The target is a Sphingomonas spike base protein of the RCAP_Rcc01079 family.

Target sequence: MAYNASQYPNTPSSSVKRTAVITPSDTASILATKSIFVVSGGTVVLKCSEDSTAQTFANLPAFTELTFEVVAVLATGTTATDIRACY

Starting binder: SEAEEIWRAVLSPEKGRRLEAELLRVLEEDRGLSPRLRKLAEDFVGMIRAARRHAGEMGEESPLYQVMREAHEKMMADPEFRRLMMRLVRAQ

Predicted complex (target, then binder):
């Protein structure tokens, strides 16, 4: 039986409904994401919703999607210049 | 425009794969490629791969399409990189 993509319900993991530019900040939080999209390659320092400390993802290729619930992207250590929150 | 011609190649499955292969060859073989142009070429390979990975979400109204299109226009603003890309697209 052939599977038809139109049978899948809309879920957070199946599509991105909106994006927002993330301004890296050592103090501010963002609405927890479905994912982030690292448009310009580089290093991203971020906290997922359950992280107690920030995590470093070094040397990410441009246009990398991280399917993480991200609540902060820190300015210290982040070298990627275009990071989008995806919802 | 030149940027539009290159963008159409990014969105084409066949042309995108050939363009990716040519860029990877340039990255491996061109010893005179400046750090700036090397970074742009690497980023562009990433964009081609992302366009293929997200092909089901690449309608013009899609938020991901809009982000990638915007990034493409920024890369095409570099005239030296744009000329490199035009050579690769037209050599196919």
């Amino acid at each position: 039986m052939a599977y038809n993509a139109s049978q899948y319900p809309n879920t957070p993991s199946s599509s991105v409904k909106r994006t927002a530019v993330i301004t890296p900040s050592d103090t501010a939080s963002i609405l927890a994401t479905k994912s982030i999209f690292v448009v310009s390659g580089g290093t991203v320092v971020l906290k997922c919703s359950e992280d107690s400390t920030a995590q470093t993802f070094a040397n990410l290729p441009a246009f990398t999607e991280l399917t993480f619930e991200v609540v902060a992207v820190l300015a210290t250590g982040t070298t990627a210049t275009d990071i989008r929150a995806c919802y | 425009s030149e940027a539009e011609e290159i963008w159409r190649a990014v969105l084409s499955p066949e042309k995108g794969r050939r363009l990716e292969a040519e860029l990877l060859r340039v990255l491996e073989e061109d010893r005179g490629l400046s750090p700036r142009l090397r970074k742009l070429a690497e980023d562009f390979v990433g964009m081609i791969r992302a366009a293929r990975r997200h092909a089901g979400e690449m309608g013009e109204e899609s938020p991901l399409y809009q982000v990638m299109r915007e990034a493409h226009e920024k890369m095409m603003a570099d005239p030296e990189f744009r000329r490199l890309m035009m050579r690769l697209v037209r050599a196919q």

All structures and effects described here are computed predictions, with no binding measurements behind them.

## Variant 1: M47→V

M47→V, in binder helix 3, lowers predicted affinity relative to the start. Valine still meets target F63, but binder M68 and M75 lose contact with target F37 and F63, respectively. The shorter, branched side chain may support this hydrophobic cluster less well, despite new hydrogen bonds elsewhere. The starting design remains the current lead.

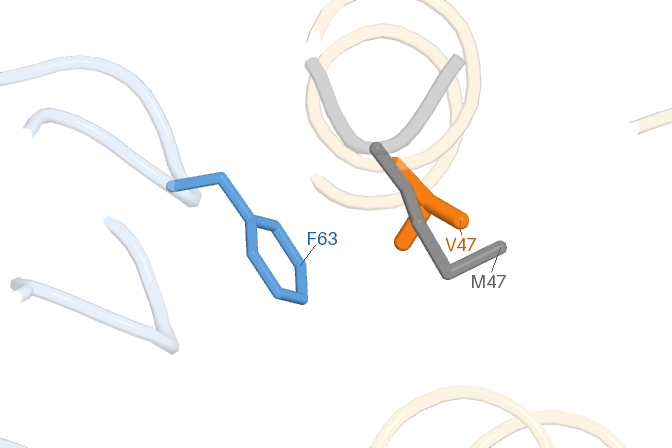
M47→V beside target F63, with the old side chain gray, the new one orange and the target blue. These views use one predicted model apiece and draw its polar contacts as dashes; only those that persist from model to model count as bonds in the text.

## Variant 2: P63→W + V67→Q

Predicted affinity is lower with P63→W + V67→Q in helix 4, and neither is kept. Proline rests against target V16, K17 and R18, whereas tryptophan reaches T19, F37 and C86 in a shifted pose. Glutamine trades valine's packing against target T19, F37 and R84 for a hydrogen bond to R84. Added bulk, added polarity or both could be responsible.

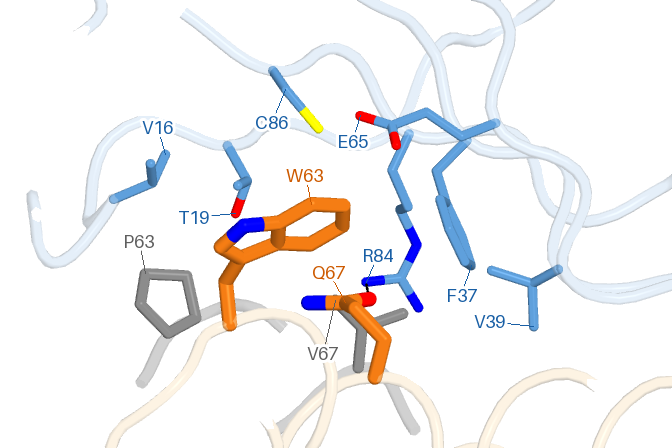
P63→W + V67→Q among target residues including V16, T19, F37, R84 and C86.

## Variant 3: E57→S

The loop substitution E57→S gives higher predicted affinity and becomes the current lead. Glutamate grazes target S14, S15 and V16, while serine has no persistent partner. Elsewhere, binder K39 gains a hydrogen bond to the target G41 backbone, and binder D43 to target S40, so the benefit may be indirect.

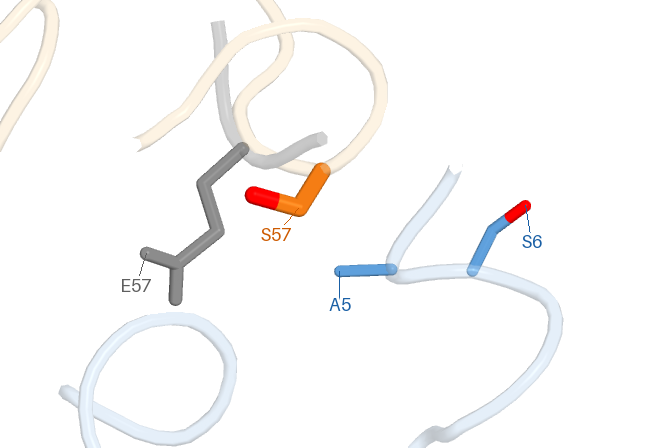
E57→S with target A5 and S6, the old binder overlaid on the new pose.

## Variant 4: K39→S + V67→E

With K39→S + V67→E, predicted affinity is far lower, and the pair is dropped. In the current lead, K39 in helix 3 hydrogen-bonds to target S40 and G41, and binder V67 sits against target T19, F37 and R84. The variant cannot be placed reliably, so its contacts are unknown. Burying a carboxylate beside target F37 is plausibly costly, but that effect is not isolated.

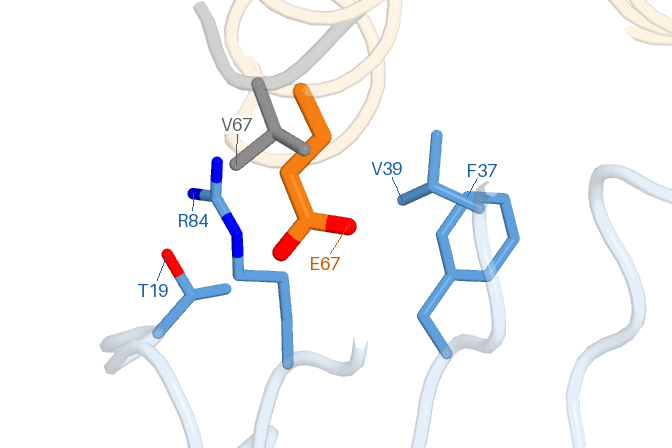
V67→E with target T19, F37, V39 and R84.

## Variant 5: G59→P + S62→H

G59→P + S62→H raises predicted affinity, and both loop substitutions carry forward. Neither original residue holds a target contact, nor does the new proline, while histidine brushes target V16. Binder D43 gains packing against target S40, and binder L64 leaves V16. Proline may stiffen the loop, though its contribution cannot be separated from histidine's.

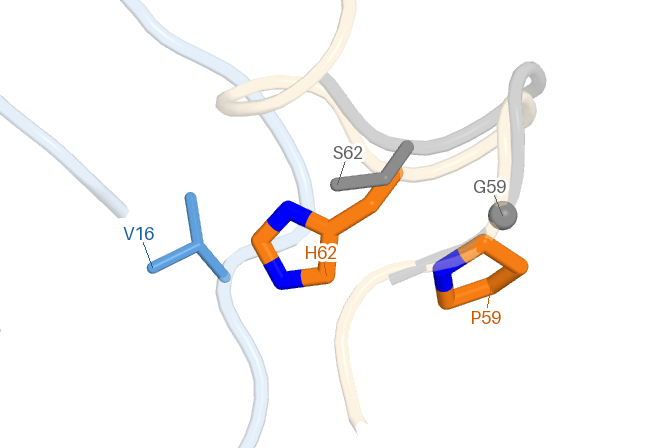
G59→P + S62→H with target V16.

## Variant 6: L64→V + M68→L

The helix 4 pair L64→V + M68→L has lower predicted affinity and is set aside. Binder position 64 keeps target F37 but loses C86, while position 68 retains target F37 and F63. Hydrogen bonds to target S40 and G41 disappear, as binder H54 gains one to target E65. The shorter side chains may fill this hydrophobic surface less completely.

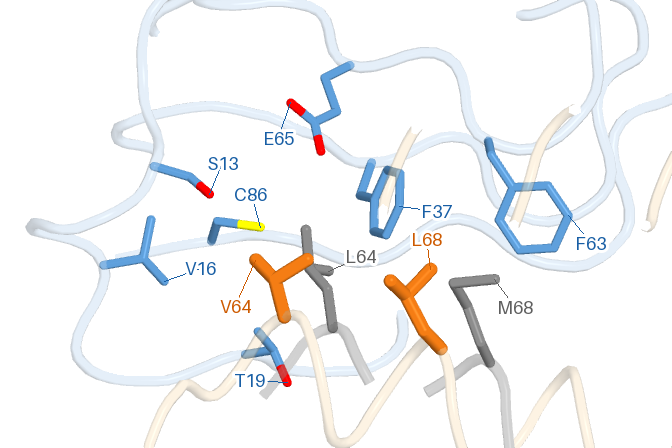
L64→V + M68→L among target residues including F37, F63, E65 and C86.

## Variant 7: E14→R + R31→S

E14→R + R31→S leaves predicted affinity essentially unchanged, so the current lead stands. These positions, in helix 2 and a loop, have no lasting target contact before or after, which probably explains their tolerance of charge changes.

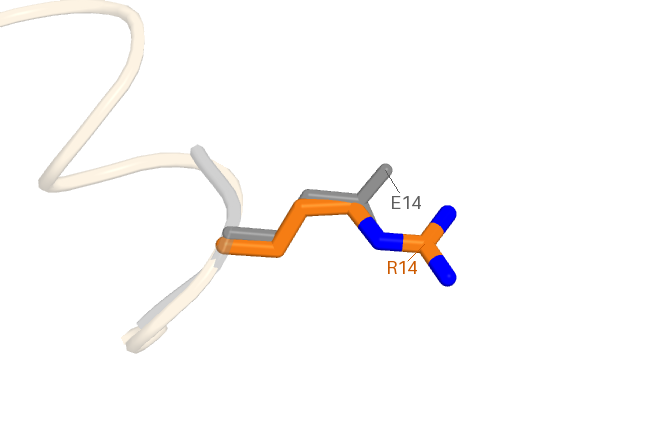
E14→R, with no target residue close enough to draw.

## Variant 8: P63→Y + E70→W

Predicted affinity falls sharply with P63→Y + E70→W, and neither is retained. Helix 4 gives up the proline lying against target V16, K17 and R18, along with the glutamate that forms a salt bridge to target R84. No dependable binding arrangement emerges. Crowding by the aromatic rings and loss of the charge pair are both possible causes.

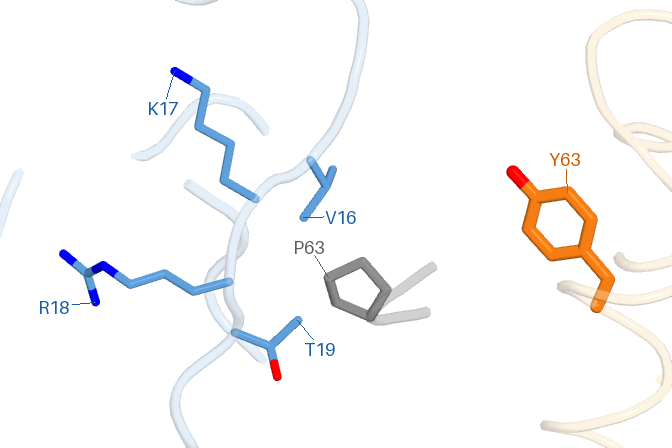
P63→Y overlaid on the earlier pose, with target V16, K17, R18 and T19.

## Variant 9: S57→E

The reversion S57→E makes no appreciable difference to predicted affinity, and serine stays. Unlike serine, glutamate skims target S13, which binder H62 now also contacts. Serine's earlier advantage may depend on the surrounding loop, which has since changed.

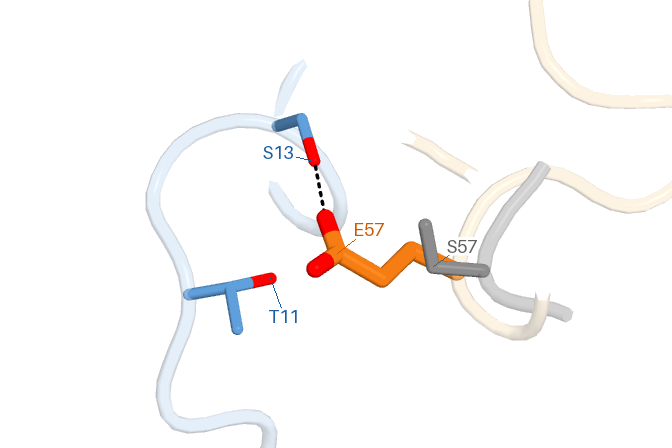
S57→E with target T11 and S13.

## Variant 10: A50→E

A50→E in helix 3 yields lower predicted affinity and is discarded. Alanine lies against target F63. Glutamate reaches F37 as well, but brings its negative charge near target E65, and binder R53 loses its hydrogen bond to the target F63 backbone. Repulsion and an acid placed among aromatic rings probably outweigh the added contact.

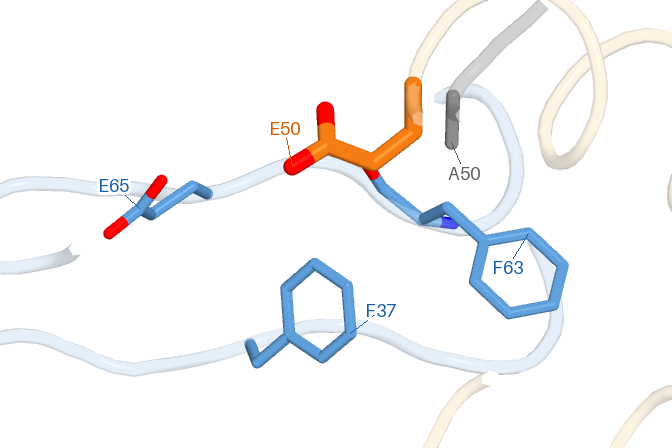
A50→E with target F37, F63 and E65.

## Variant 11: H54→K + V67→S

For H54→K + V67→S, predicted affinity is far below that of the current lead, which stays. Lysine in helix 3 turns histidine's glancing contact with target E65 into a salt bridge. Serine, however, loses valine's packing against target F37 and R84, only grazing T19 and R84, and binder P63 separates from target R18. Every polar replacement of binder V67 so far accompanies a decline, suggesting a need for hydrophobic packing, although none is tested alone.

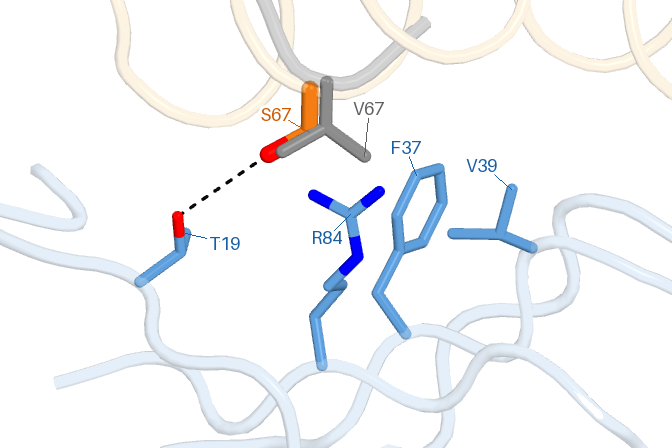
V67→S with target T19, F37, V39 and R84.

## Variant 12: E14→R + E22→L

Predicted affinity holds about level with E14→R + E22→L, and the pair is not adopted. Neither helix 2 position engages the target steadily with either side chain, consistent with their lying outside the interface.

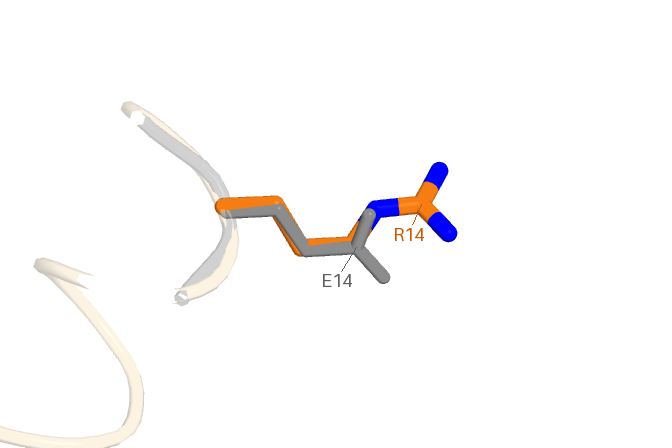
E14→R, the old binder overlaid on the new pose, with no target residue near enough to show.

## Variant 13: L64→M

L64→M lowers predicted affinity, so leucine stays. Both side chains meet target F37, but methionine contacts target E65 in place of C86. Valine also loses C86 in variant 6, suggesting that leucine's shape suits this spot better than hydrophobicity alone would explain.

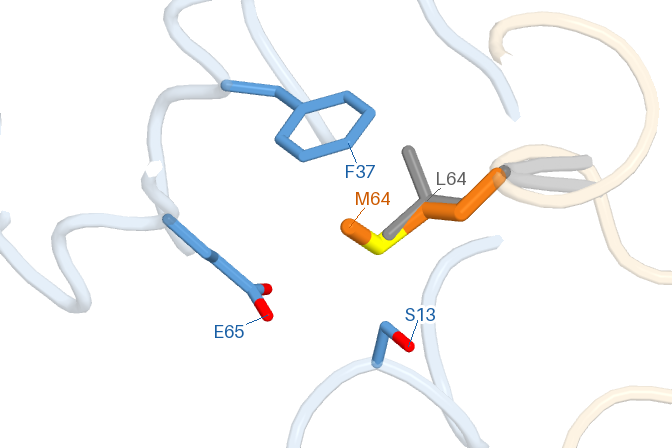
L64→M with target S13, F37 and E65, the old binder overlaid on the new pose.

## Variant 14: G46→A

Predicted affinity is higher with G46→A in helix 3, which joins the current lead. Glycine has only faint contact with target A62 and F63, whereas alanine settles against A62. Binder H54 gains a hydrogen bond to target E65, and binder M58 meets target S13 and S14, while hydrogen bonds to target S40 and G41 are lost. The added methyl may both fill a small gap and stabilize the helix.

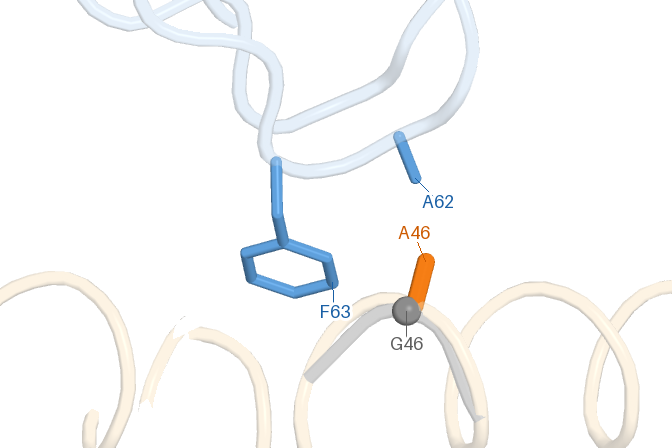
G46→A with target A62 and F63, the old binder overlaid on the new pose.

## Variant 15: M58→S

M58→S in the loop brings predicted affinity down and is not kept. Methionine lies along target S13 and S14, while serine finds no stable partner. Binder S57 also loses target P9, and binder P59 loses target Y3 and Y8. The long side chain may therefore hold the wider loop against the target.

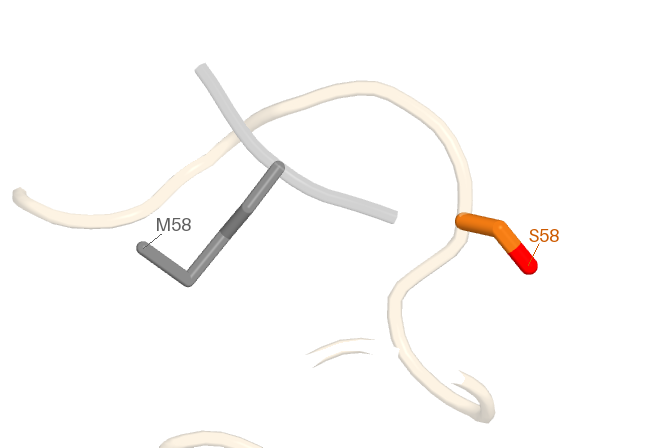
M58→S, the old binder overlaid on the new pose, with no target residue within drawing range.

## Variant 16: D43→E + M75→W

D43→E + M75→W, in helices 3 and 4, gives much lower predicted affinity and is rejected. Binder position 43 still contacts target A62, and position 75 still contacts target F63. Binder K74 even moves away from the like charge of target R84. These contacts do not explain the large drop.

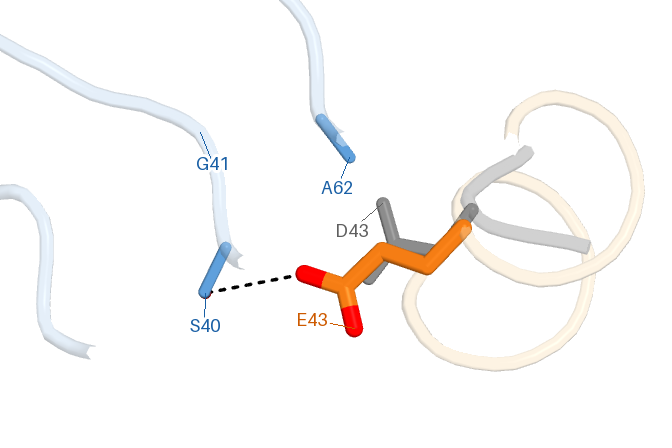
D43→E with target S40, G41 and A62.

## Final design and target preferences

The best design overall is variant 14, carrying G46→A + E57→S + G59→P + S62→H. Its predicted affinity is far higher than that of the start, and its interface is modelled with confidence.

Final binder: SEAEEIWRAVLSPEKGRRLEAELLRVLEEDRGLSPRLRKLAEDFVAMIRAARRHAGSMPEEHPLYQVMREAHEKMMADPEFRRLMMRLVRAQ

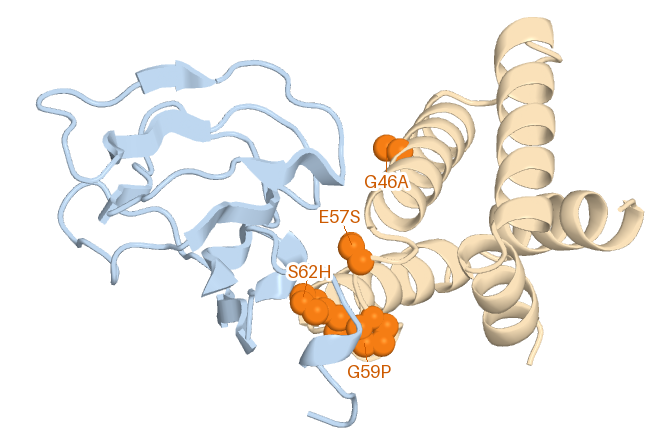
The final complex, with the target pale blue, the binder pale orange and side chains that differ from the start as orange spheres.

The predictions favor a hydrophobic face on binder helices 3 and 4 covering target F37 and F63. Binder M47, A71 and M75 meet target F63, binder L64 and V67 meet target F37, and binder M68 spans both. Single substitutions support methionine over valine at 47, leucine over methionine at 64, and alanine over glycine at 46, opposite target A62.

Around this core, the favored design pairs binder E70 with target R84, binder R53 with the target F63 backbone, and binder H54 with target E65. The binder loop follows the target's N-terminal region, using a long M58, a rigid P59 and a hydrogen-bonding H62. The binder's compact P63 then rests against target K17 and R18.

The predictions argue against an acid at binder position 50 and against shortening M58 to serine. Less directly, since the evidence comes from pairs, they disfavor polar residues at 67 and large aromatics at 63, 70 and 75. They favor preserving the fit around the target's phenylalanines over adding hydrogen bonds or salt bridges at its expense.